# Reading a nanobody interface on Protein C10

The surface covered by this nanobody was a largely helical face of Protein C10 from Delphacidae, where hydrophobic side chains lay among glutamines and arginines.

Target sequence, possibly a single domain of the protein: MAMSDSNVNFTVETAKAALTDILATLNNEENSTKLEEAKENVGNDMLKMMQYIFPLVVQIQMDVIKKYGFADNREGIIQFTQHIVAMEKEDPCIADLHSQLRAIFLPPVSIATAASL

Starting nanobody: QVQLVESGGGLVQTGGSLRLSCAASGRTSDIFAMGWFRQAPGKEREFVSSILWYDPVAFYANSVKGRFTISRDNAKNTVYLQMNSLKAEDTAVYYCAALLDPLGPPFDPSEYDYWGQGTQVTVSS

Predicted structure:
């Protein structure tokens, strides 16, 4: 009969690997440089900065998740995210990794906090 | 293919509250994010708030952060904007919008695919 396929091997362990891979890719030298250059292009305009950063982060997520059996499109990133949201309720490591990923979408308010204000 | 209907606008005094609703119908399974935008006379449409549909991460313009709260009810395909501590500068036509492209920044009005008709919010002293 129809074979079980696609996301059959997406376990808590492979979810941790996928989130770690996304975070590592975002933090590599090439992408860190792109993120810093985006900051320089827009100065302190947080919404303009997010216009450059958001598609980069989402594209990296889409590129990584296809290695884990998800489509490189809207449906794939939605399905991936639904798995992560379900798993994070039960696994603190997944919750922590997902929180780190979400923080990348937020404005860099922490820059002021890091200056001890 | 997606229709959006806003409600909840009106006249309110400074410091007051309003709750906007936006009901989505049609091919709502395609929605990646929902957003609220506003346009005052003579100004460009500006971002107010948005929420991702399958990971409830919310974004806010600095001018409304702490005063406005976006929320969603996926069972009803509805997004809400709770507007508290309203100011005269909040006076505008408020538009609900739906974004399908996961690469579209959810705060950029040019990236949104479907728009509601708008609802007037007027804040008077």
């Amino acid at each position: 009969m129809a074979m079980s396929d696609s996301n059959v091997n997406f376990t808590v362990e492979t979810a941790k690997a996928a989130l770690t891979d996304i975070l590592a890719t975002l933090n590599n030298e090439e992408n860190s440089t792109k993120l810093e250059e985006a900051k320089e292009n827009v100065g302190n305009d947080m919404l303009k900065m997010m216009q450059y950063i958001f598609p980069l982060v989402v594209q990296i997520q889409m590129d990584v998740i296809k290695k884990y059996g998800f489509a490189d499109n809207r449906e794939g990133i939605i399905q991936f995210t639904q798995h992560i949201v379900a798993m994070e309720k039960e696994d603190p490591c997944i919750a922590d990794l997902h929180s780190q990923l979400r923080a990348i979408f937020l404005p860099p308010v922490s820059i002021a906090t890091a200056a001890s204000l | 293919q997606v229709q959006l209907v806003e409600s909840g606008g009106g006249l309110v005094q400074t410091g007051g509250s309003l709750r906007l609703s936006c009901a989505a119908s049609g091919r709502t399974s395609d929605i990646f994010a929902m957003g609220w935008f506003r346009q005052a006379p003579g100004k460009e449409r500006e971002f107010v708030s948005s929420i991702l549909w399958y990971d409830p991460v919310a974004f806010y313009a600095n001018s409304v952060k702490g005063r406005f709260t976006i929320s969603r009810d996926n069972a009803k395909n509805t997004v809400y904007l709770q507007m508290n501590s309203l100011k005269a500068e909040d006076t505008a036509v408020y538009y609900c919008a739906a974004l399908l492209d996961p690469l579209g920044p959810p705060f950029d009005p040019s990236e949104y695919d479907y728009w509601g008709q708008g609802t007037q919010v007027t804040v008077s002293s």

Residues were numbered sequentially along each chain, not by an antibody scheme. All structures and binding changes described here were computed, and none was observed experimentally.

In the starting design, the binder's CDR1 loop met target R74 and I78. CDR2 reached from target F54 across I78, T81 and Q82 to H98, R102 and F105. CDR3 touched target R74 and the stretch from M50 to M62. Each mutant was made from the best design so far and compared with it.

## 1. Positions 54, 104 and 105

The first mutant changed Y to L at position 54, G to F at position 104 and P to Y at position 105. It was predicted to bind far less tightly than the starting design.

Originally, binder Y54 in CDR2 lay against target I78 and Q82. In CDR3, G104 grazed target F54 and P105 rested on target Q51. The mutant could not be placed reliably. Two new aromatic rings may have crowded the loop, but no single mutation could be blamed.

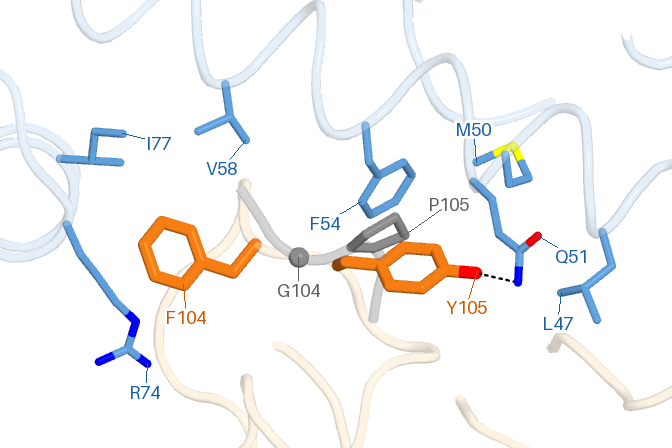
G to F at position 104 and P to Y at position 105 near target M50, Q51 and F54, with old side chains gray, new ones orange and target residues blue. Here and below, any dashes link polar atoms that lie close in one sampled model; the description keeps to bonds found in a majority of the models.

## 2. Position 54

With Y changed to E at position 54, the modelled bond with the target was far weaker than in the starting design.

Again no dependable binding arrangement emerged. Tyrosine had offered a broad ring to target I78 and Q82, whereas glutamate was smaller and charged. Since the earlier leucine mutant also fared poorly, the ring itself may have mattered.

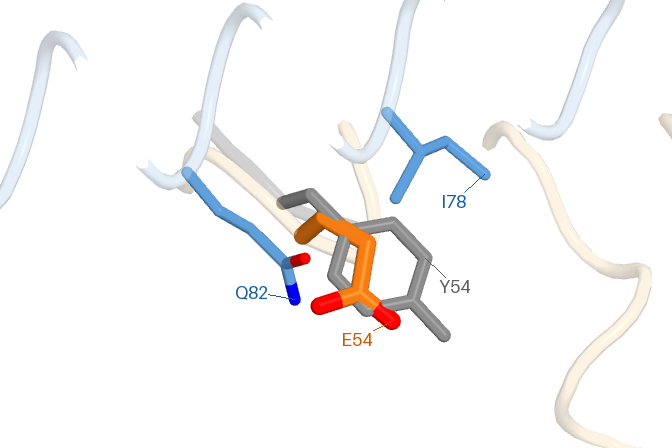
Y to E at position 54, with the mutant overlaid on the earlier design's pose beside target I78 and Q82.

## 3. Positions 100, 102 and 104

This CDR3 mutant changed L to D at position 100, P to L at position 102 and G to M at position 104. The target was predicted to be engaged less well than by the starting design.

D100 kept the backbone hydrogen bond to target R74. L102 reached beyond R74 to target V58, M62 and I77, while M104 only brushed target F54. However, the binder shifted. It gained contacts with target T81 and V85 but lost those with L47 and Q82, along with the salt bridge from its D30 to R74. The local gains apparently did not repay that disturbance.

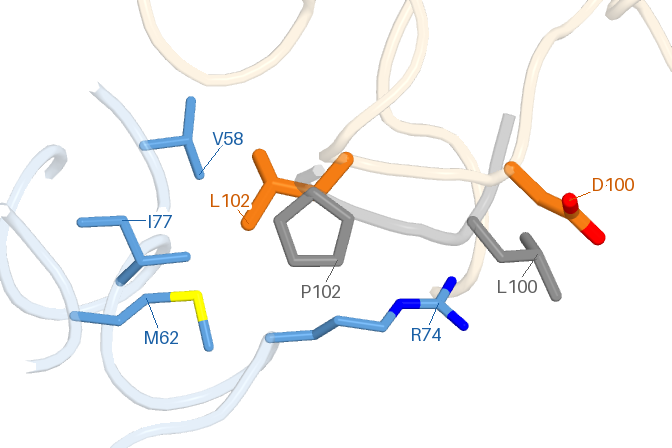
L to D at position 100 and P to L at position 102, with target V58, M62, R74 and I77.

## 4. Position 55

The model suggested that changing D to E at position 55, in CDR2, made little difference to recognition of the target.

Both acids lay against target T81, hydrogen-bonded to H98 and formed a salt bridge with R102. Although binder F59 lost touch with target F105, the site seemed to accept a longer side chain that kept the carboxylate. The starting design remained the best so far.

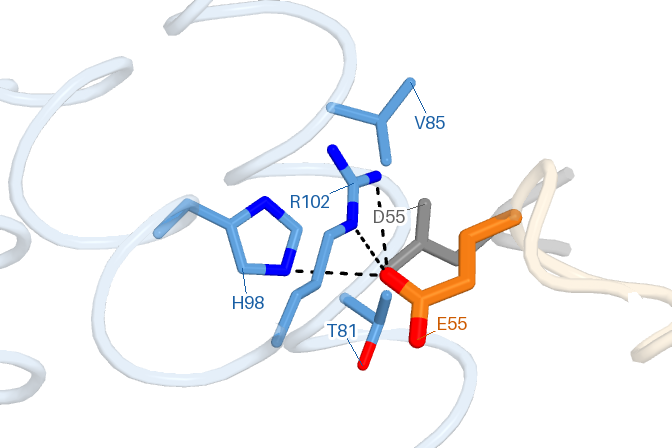
D to E at position 55, among target T81, V85, H98 and R102.

## 5. Position 104

After a change from G to A at position 104, predicted binding strength was higher than for the starting design. This mutation was carried forward.

Glycine had grazed target F54, and alanine made no lasting target contact. Elsewhere, binder V57 gained target F105 and binder F59 gained M46 and M50, while contacts from binder F32 to I78 and binder P105 to Q51 disappeared. Alanine restricts the backbone, so it may have steadied CDR3 without the bulk of the phenylalanine or methionine tried earlier.

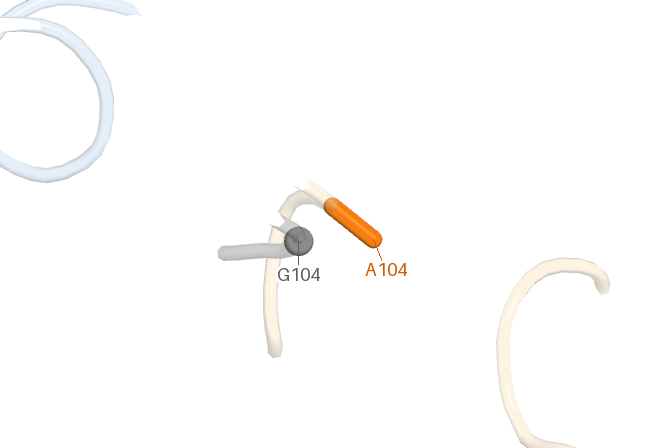
G to A at position 104, with no target residue near enough to be drawn.

## 6. Position 107

The mutant with F changed to N at position 107, in CDR3, was predicted to bind more tightly than the best design so far, and it took over that role.

Phenylalanine had touched target L47, M50 and Q51, whereas asparagine touched only L47 and M50. These contacts did not explain the gain. Possibly a smaller side chain let the loop settle more comfortably.

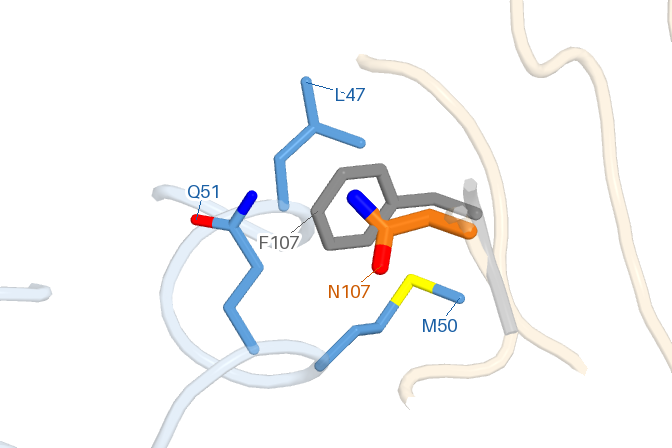
F to N at position 107, beside target L47, M50 and Q51.

## 7. Position 55

With D changed to I at position 55, the computed bond with the target was much weaker than in the best design so far.

Isoleucine still touched target T81, V85, H98 and R102, but it could form neither the hydrogen bond to H98 nor the salt bridge to R102. Binder P102 also lost target I77. Together with the tolerated glutamate, this suggested that the site needed an acid, and that filling the space was not enough.

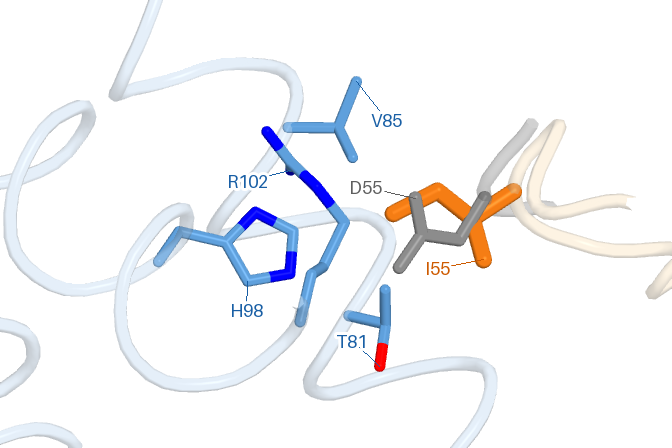
D to I at position 55, among target T81, V85, H98 and R102.

## 8. Position 103

With L changed to P at position 103, the target was engaged less well in the model than by the best design so far.

This CDR3 leucine had covered target V58, Q59 and M62. Proline kept V58 and Q59 and touched target P55, but no longer reached M62. New contacts elsewhere, including a salt bridge from binder D101 to target R74, did not compensate. Leucine's reach and shape probably suited this largely hydrophobic patch better.

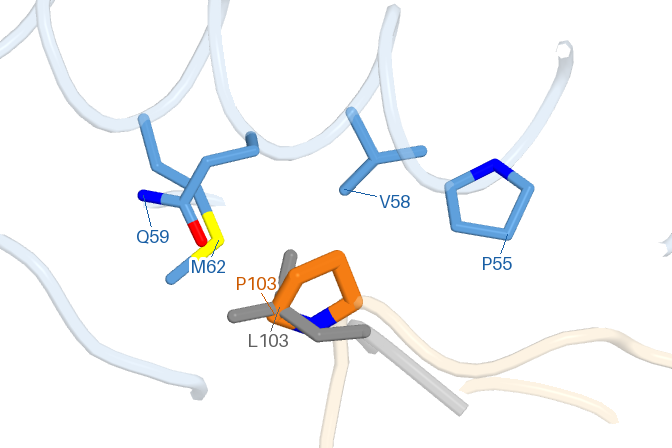
L to P at position 103, with target P55, V58, Q59 and M62.

## 9. Position 100

The model suggested that changing L to R at position 100 severely hindered recognition of the target.

Leucine had rested against target R74. The new arginine formed a salt bridge with target E75 and touched I78, but it brought a positive charge close to R74, and the binder sat differently on the target. Repulsion between the arginines was a plausible cause.

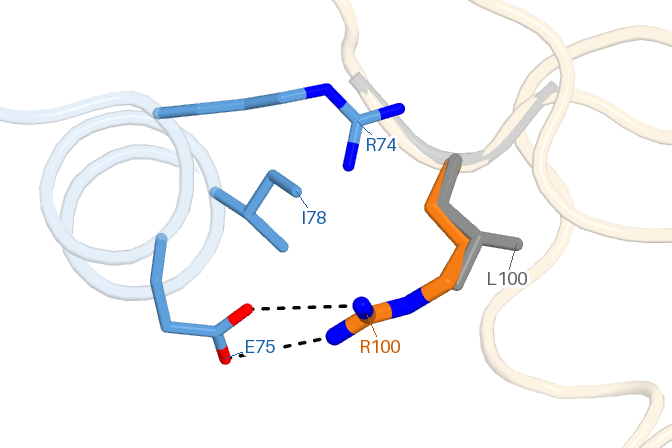
L to R at position 100, with the old binder overlaid on the new pose near target R74, E75 and I78.

## 10. Positions 55, 59 and 103

This mutant changed D to Y at position 55, F to V at position 59 and L to F at position 103. Its predicted binding strength was far lower than that of the best design so far.

The model found no convincing placement. The mutations removed the acid facing target H98 and R102, shrank a CDR2 ring that had spanned target M46, M49, M50, F54, F105 and L106, and enlarged the residue on target V58, Q59 and M62. Losing the acid had already been costly alone, but the three effects could not be separated.

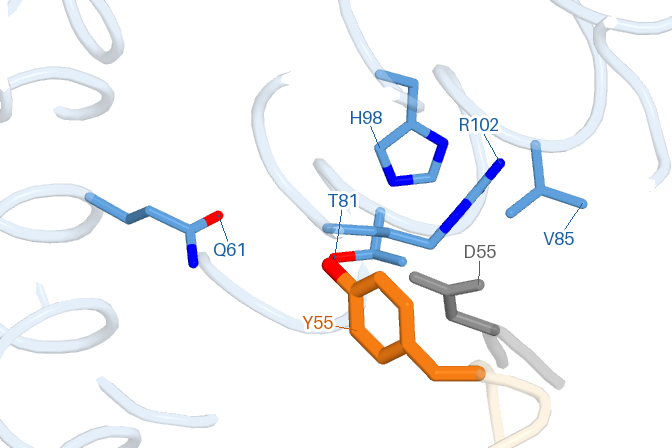
D to Y at position 55, near target T81, V85, H98 and R102.

## 11. Positions 57, 100 and 107

This mutant changed V to I at position 57, L to W at position 100 and N to V at position 107. It was predicted to bind more tightly than the best design so far, and all three mutations were carried forward.

In CDR2, I57 kept target R102 and F105 but lost L106. W100 lay against target R74, as leucine had, and added a backbone hydrogen bond to it. V107 kept target L47 and M50, both nonpolar partners suited to valine. Binder S29 gained a backbone hydrogen bond to R74, and binder D108 a hydrogen bond to Q51. Binder F32 traded target F54 for I78, and framework F47 left target L47 and M50. This mutant alone could not assign the credit.

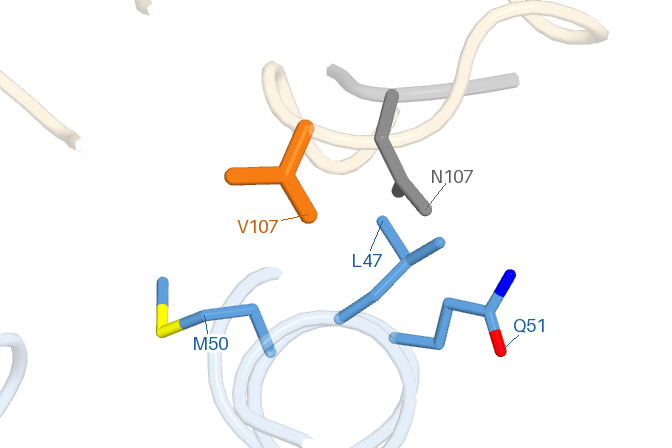
N to V at position 107, beside target L47, M50 and Q51.

## 12. Position 100

With W changed back to L at position 100, the predicted bond with the target was far weaker than in the best design so far.

Leucine retained the backbone hydrogen bond to target R74 but no longer packed against it, and binder P102 lost target I77. This reversal isolated tryptophan as an important contributor. Its broad, electron-rich ring could plausibly support an arginine through a cation–π interaction, which leucine, aspartate and arginine could not offer.

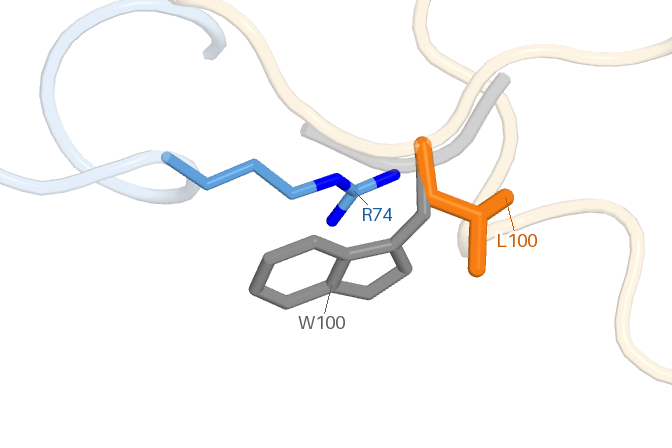
W to L at position 100, next to target R74.

## 13. Position 105

With P changed to L at position 105, the target was predicted to be engaged far less well than by the best design so far.

Proline had rested on target M50 and Q51. Leucine kept both and added target F54, but the hydrogen bond from binder D108 to Q51 vanished. Proline may have held CDR3 in a useful shape, which would also fit the poor result of the earlier mutant with tyrosine here.

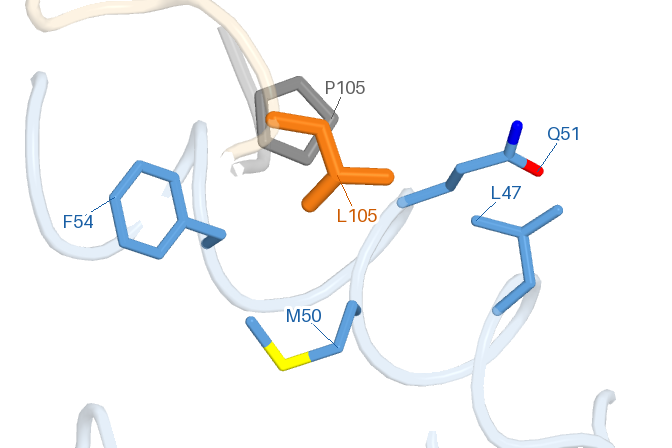
P to L at position 105, with target L47, M50, Q51 and F54.

## 14. Position 108

The model suggested that changing D to E at position 108, in CDR3, left recognition of the target about the same.

Either carboxylate hydrogen-bonded to target Q51, so chain length seemed unimportant. Added contacts from binder F47 to target L47 and binder P105 to target P55 brought no clear benefit, and aspartate was retained.

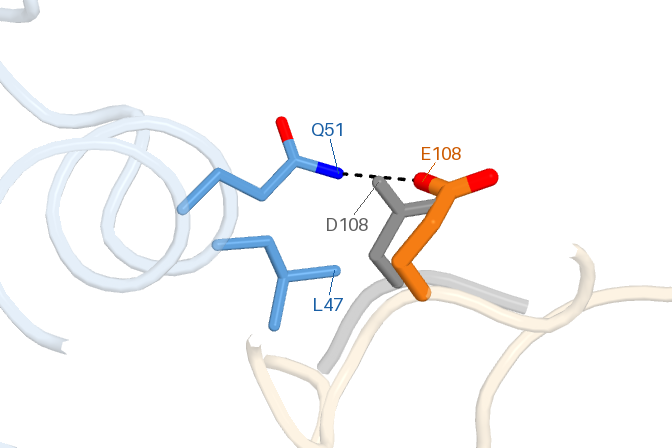
D to E at position 108, near target L47 and Q51.

## 15. Position 57

After a change from I back to V at position 57, predicted binding strength was roughly level with the best design so far.

Valine kept target R102 but lost F105. Isoleucine's extra carbon therefore seemed to have contributed little to the earlier three-mutation gain, although it stayed in the design.

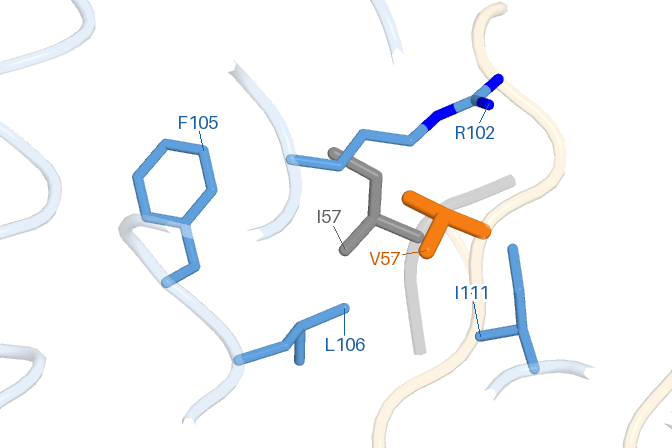
I to V at position 57, near target R102, F105 and L106.

## 16. Positions 31, 106 and 108

This mutant changed I to V at position 31, P to V at position 106 and D to P at position 108. It was predicted to bind far less tightly than the best design so far.

Beforehand, binder I31 in CDR1 had only brushed target R74, binder P106 had lain on target F54, and D108 had hydrogen-bonded to Q51. No trustworthy complex was obtained for the mutant. Removing one proline and adding another may have reshaped CDR3, though no mutation was tested alone.

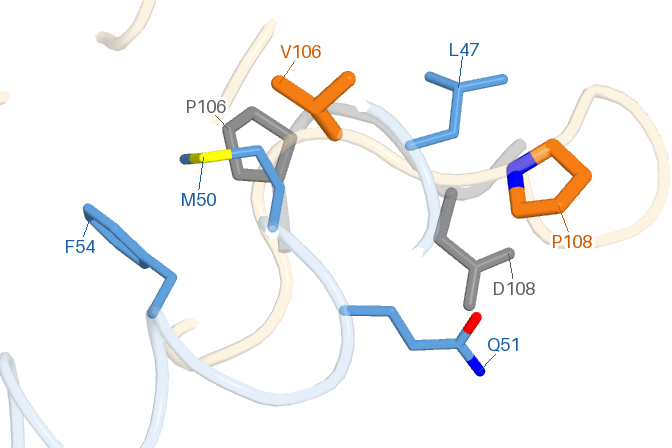
P to V at position 106 and D to P at position 108, with target L47, M50, Q51 and F54.

## 17. Positions 52, 59 and 103

With L changed to I at position 52, F to L at position 59 and L to I at position 103, the modelled bond with the target was far weaker than in the best design so far.

In CDR2, I52 still touched target F54, while L59 kept target M50 and L106 but lost F105. I103 kept target Q59 and M62 but exchanged V58 for P55. Binder F47 regained target L47. All three side chains stayed hydrophobic, so shape probably mattered, although the responsible mutation remained unknown.

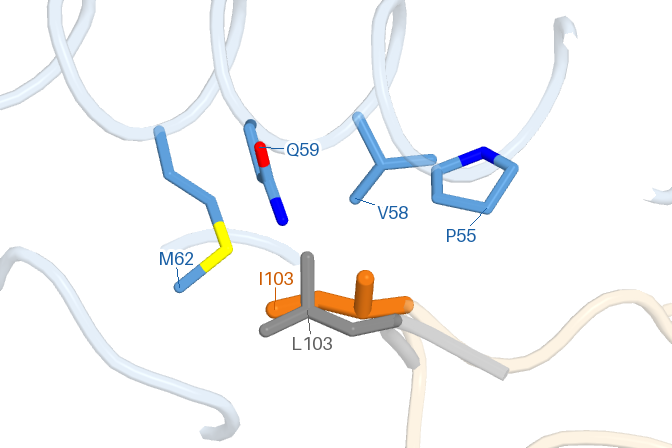
L to I at position 103, with target P55, V58, Q59 and M62.

## What the predictions favored

The best design overall was mutant 11. Relative to the start, it carried V to I at position 57, L to W at position 100, G to A at position 104 and F to V at position 107. It was predicted to bind far better than the starting nanobody, with a confidently modelled interface.

Final sequence: QVQLVESGGGLVQTGGSLRLSCAASGRTSDIFAMGWFRQAPGKEREFVSSILWYDPIAFYANSVKGRFTISRDNAKNTVYLQMNSLKAEDTAVYYCAALWDPLAPPVDPSEYDYWGQGTQVTVSS

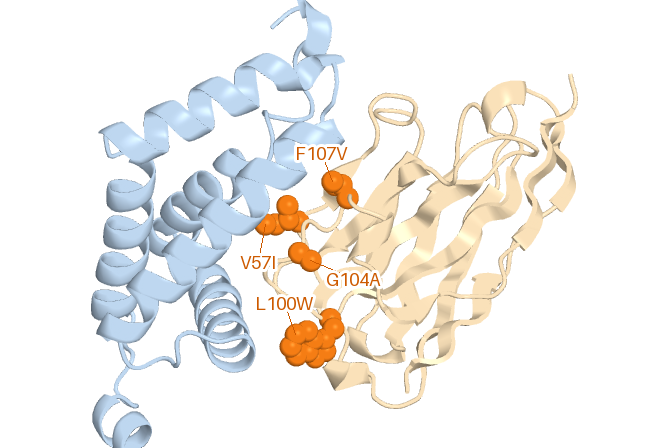
The whole final complex, with the target pale blue, the binder pale orange and side chains that differ from the start as orange spheres.

The predictions favored tryptophan at binder position 100 against target R74, tyrosine at 54 against target I78 and Q82, and an acid at 55 facing target H98 and R102. In CDR3 they favored leucine at 103 on target V58, Q59 and M62, alanine at 104, proline at 105, and a side chain smaller than phenylalanine at 107 beside target L47 and M50. Binder position 57 accepted valine or isoleucine, and 108 accepted either acid opposite target Q51. Support for keeping binder L52, F59 and P106 on the hydrophobic surface around target M50, F54 and F105 came only from combined mutations.

The predictions disfavored a positive charge beside target R74, an acid at binder position 54, loss of the acid at 55, and replacement of binder L103 or P105. Extra contacts did not reliably help when they came at the cost of charge pairing or, apparently, loop shape.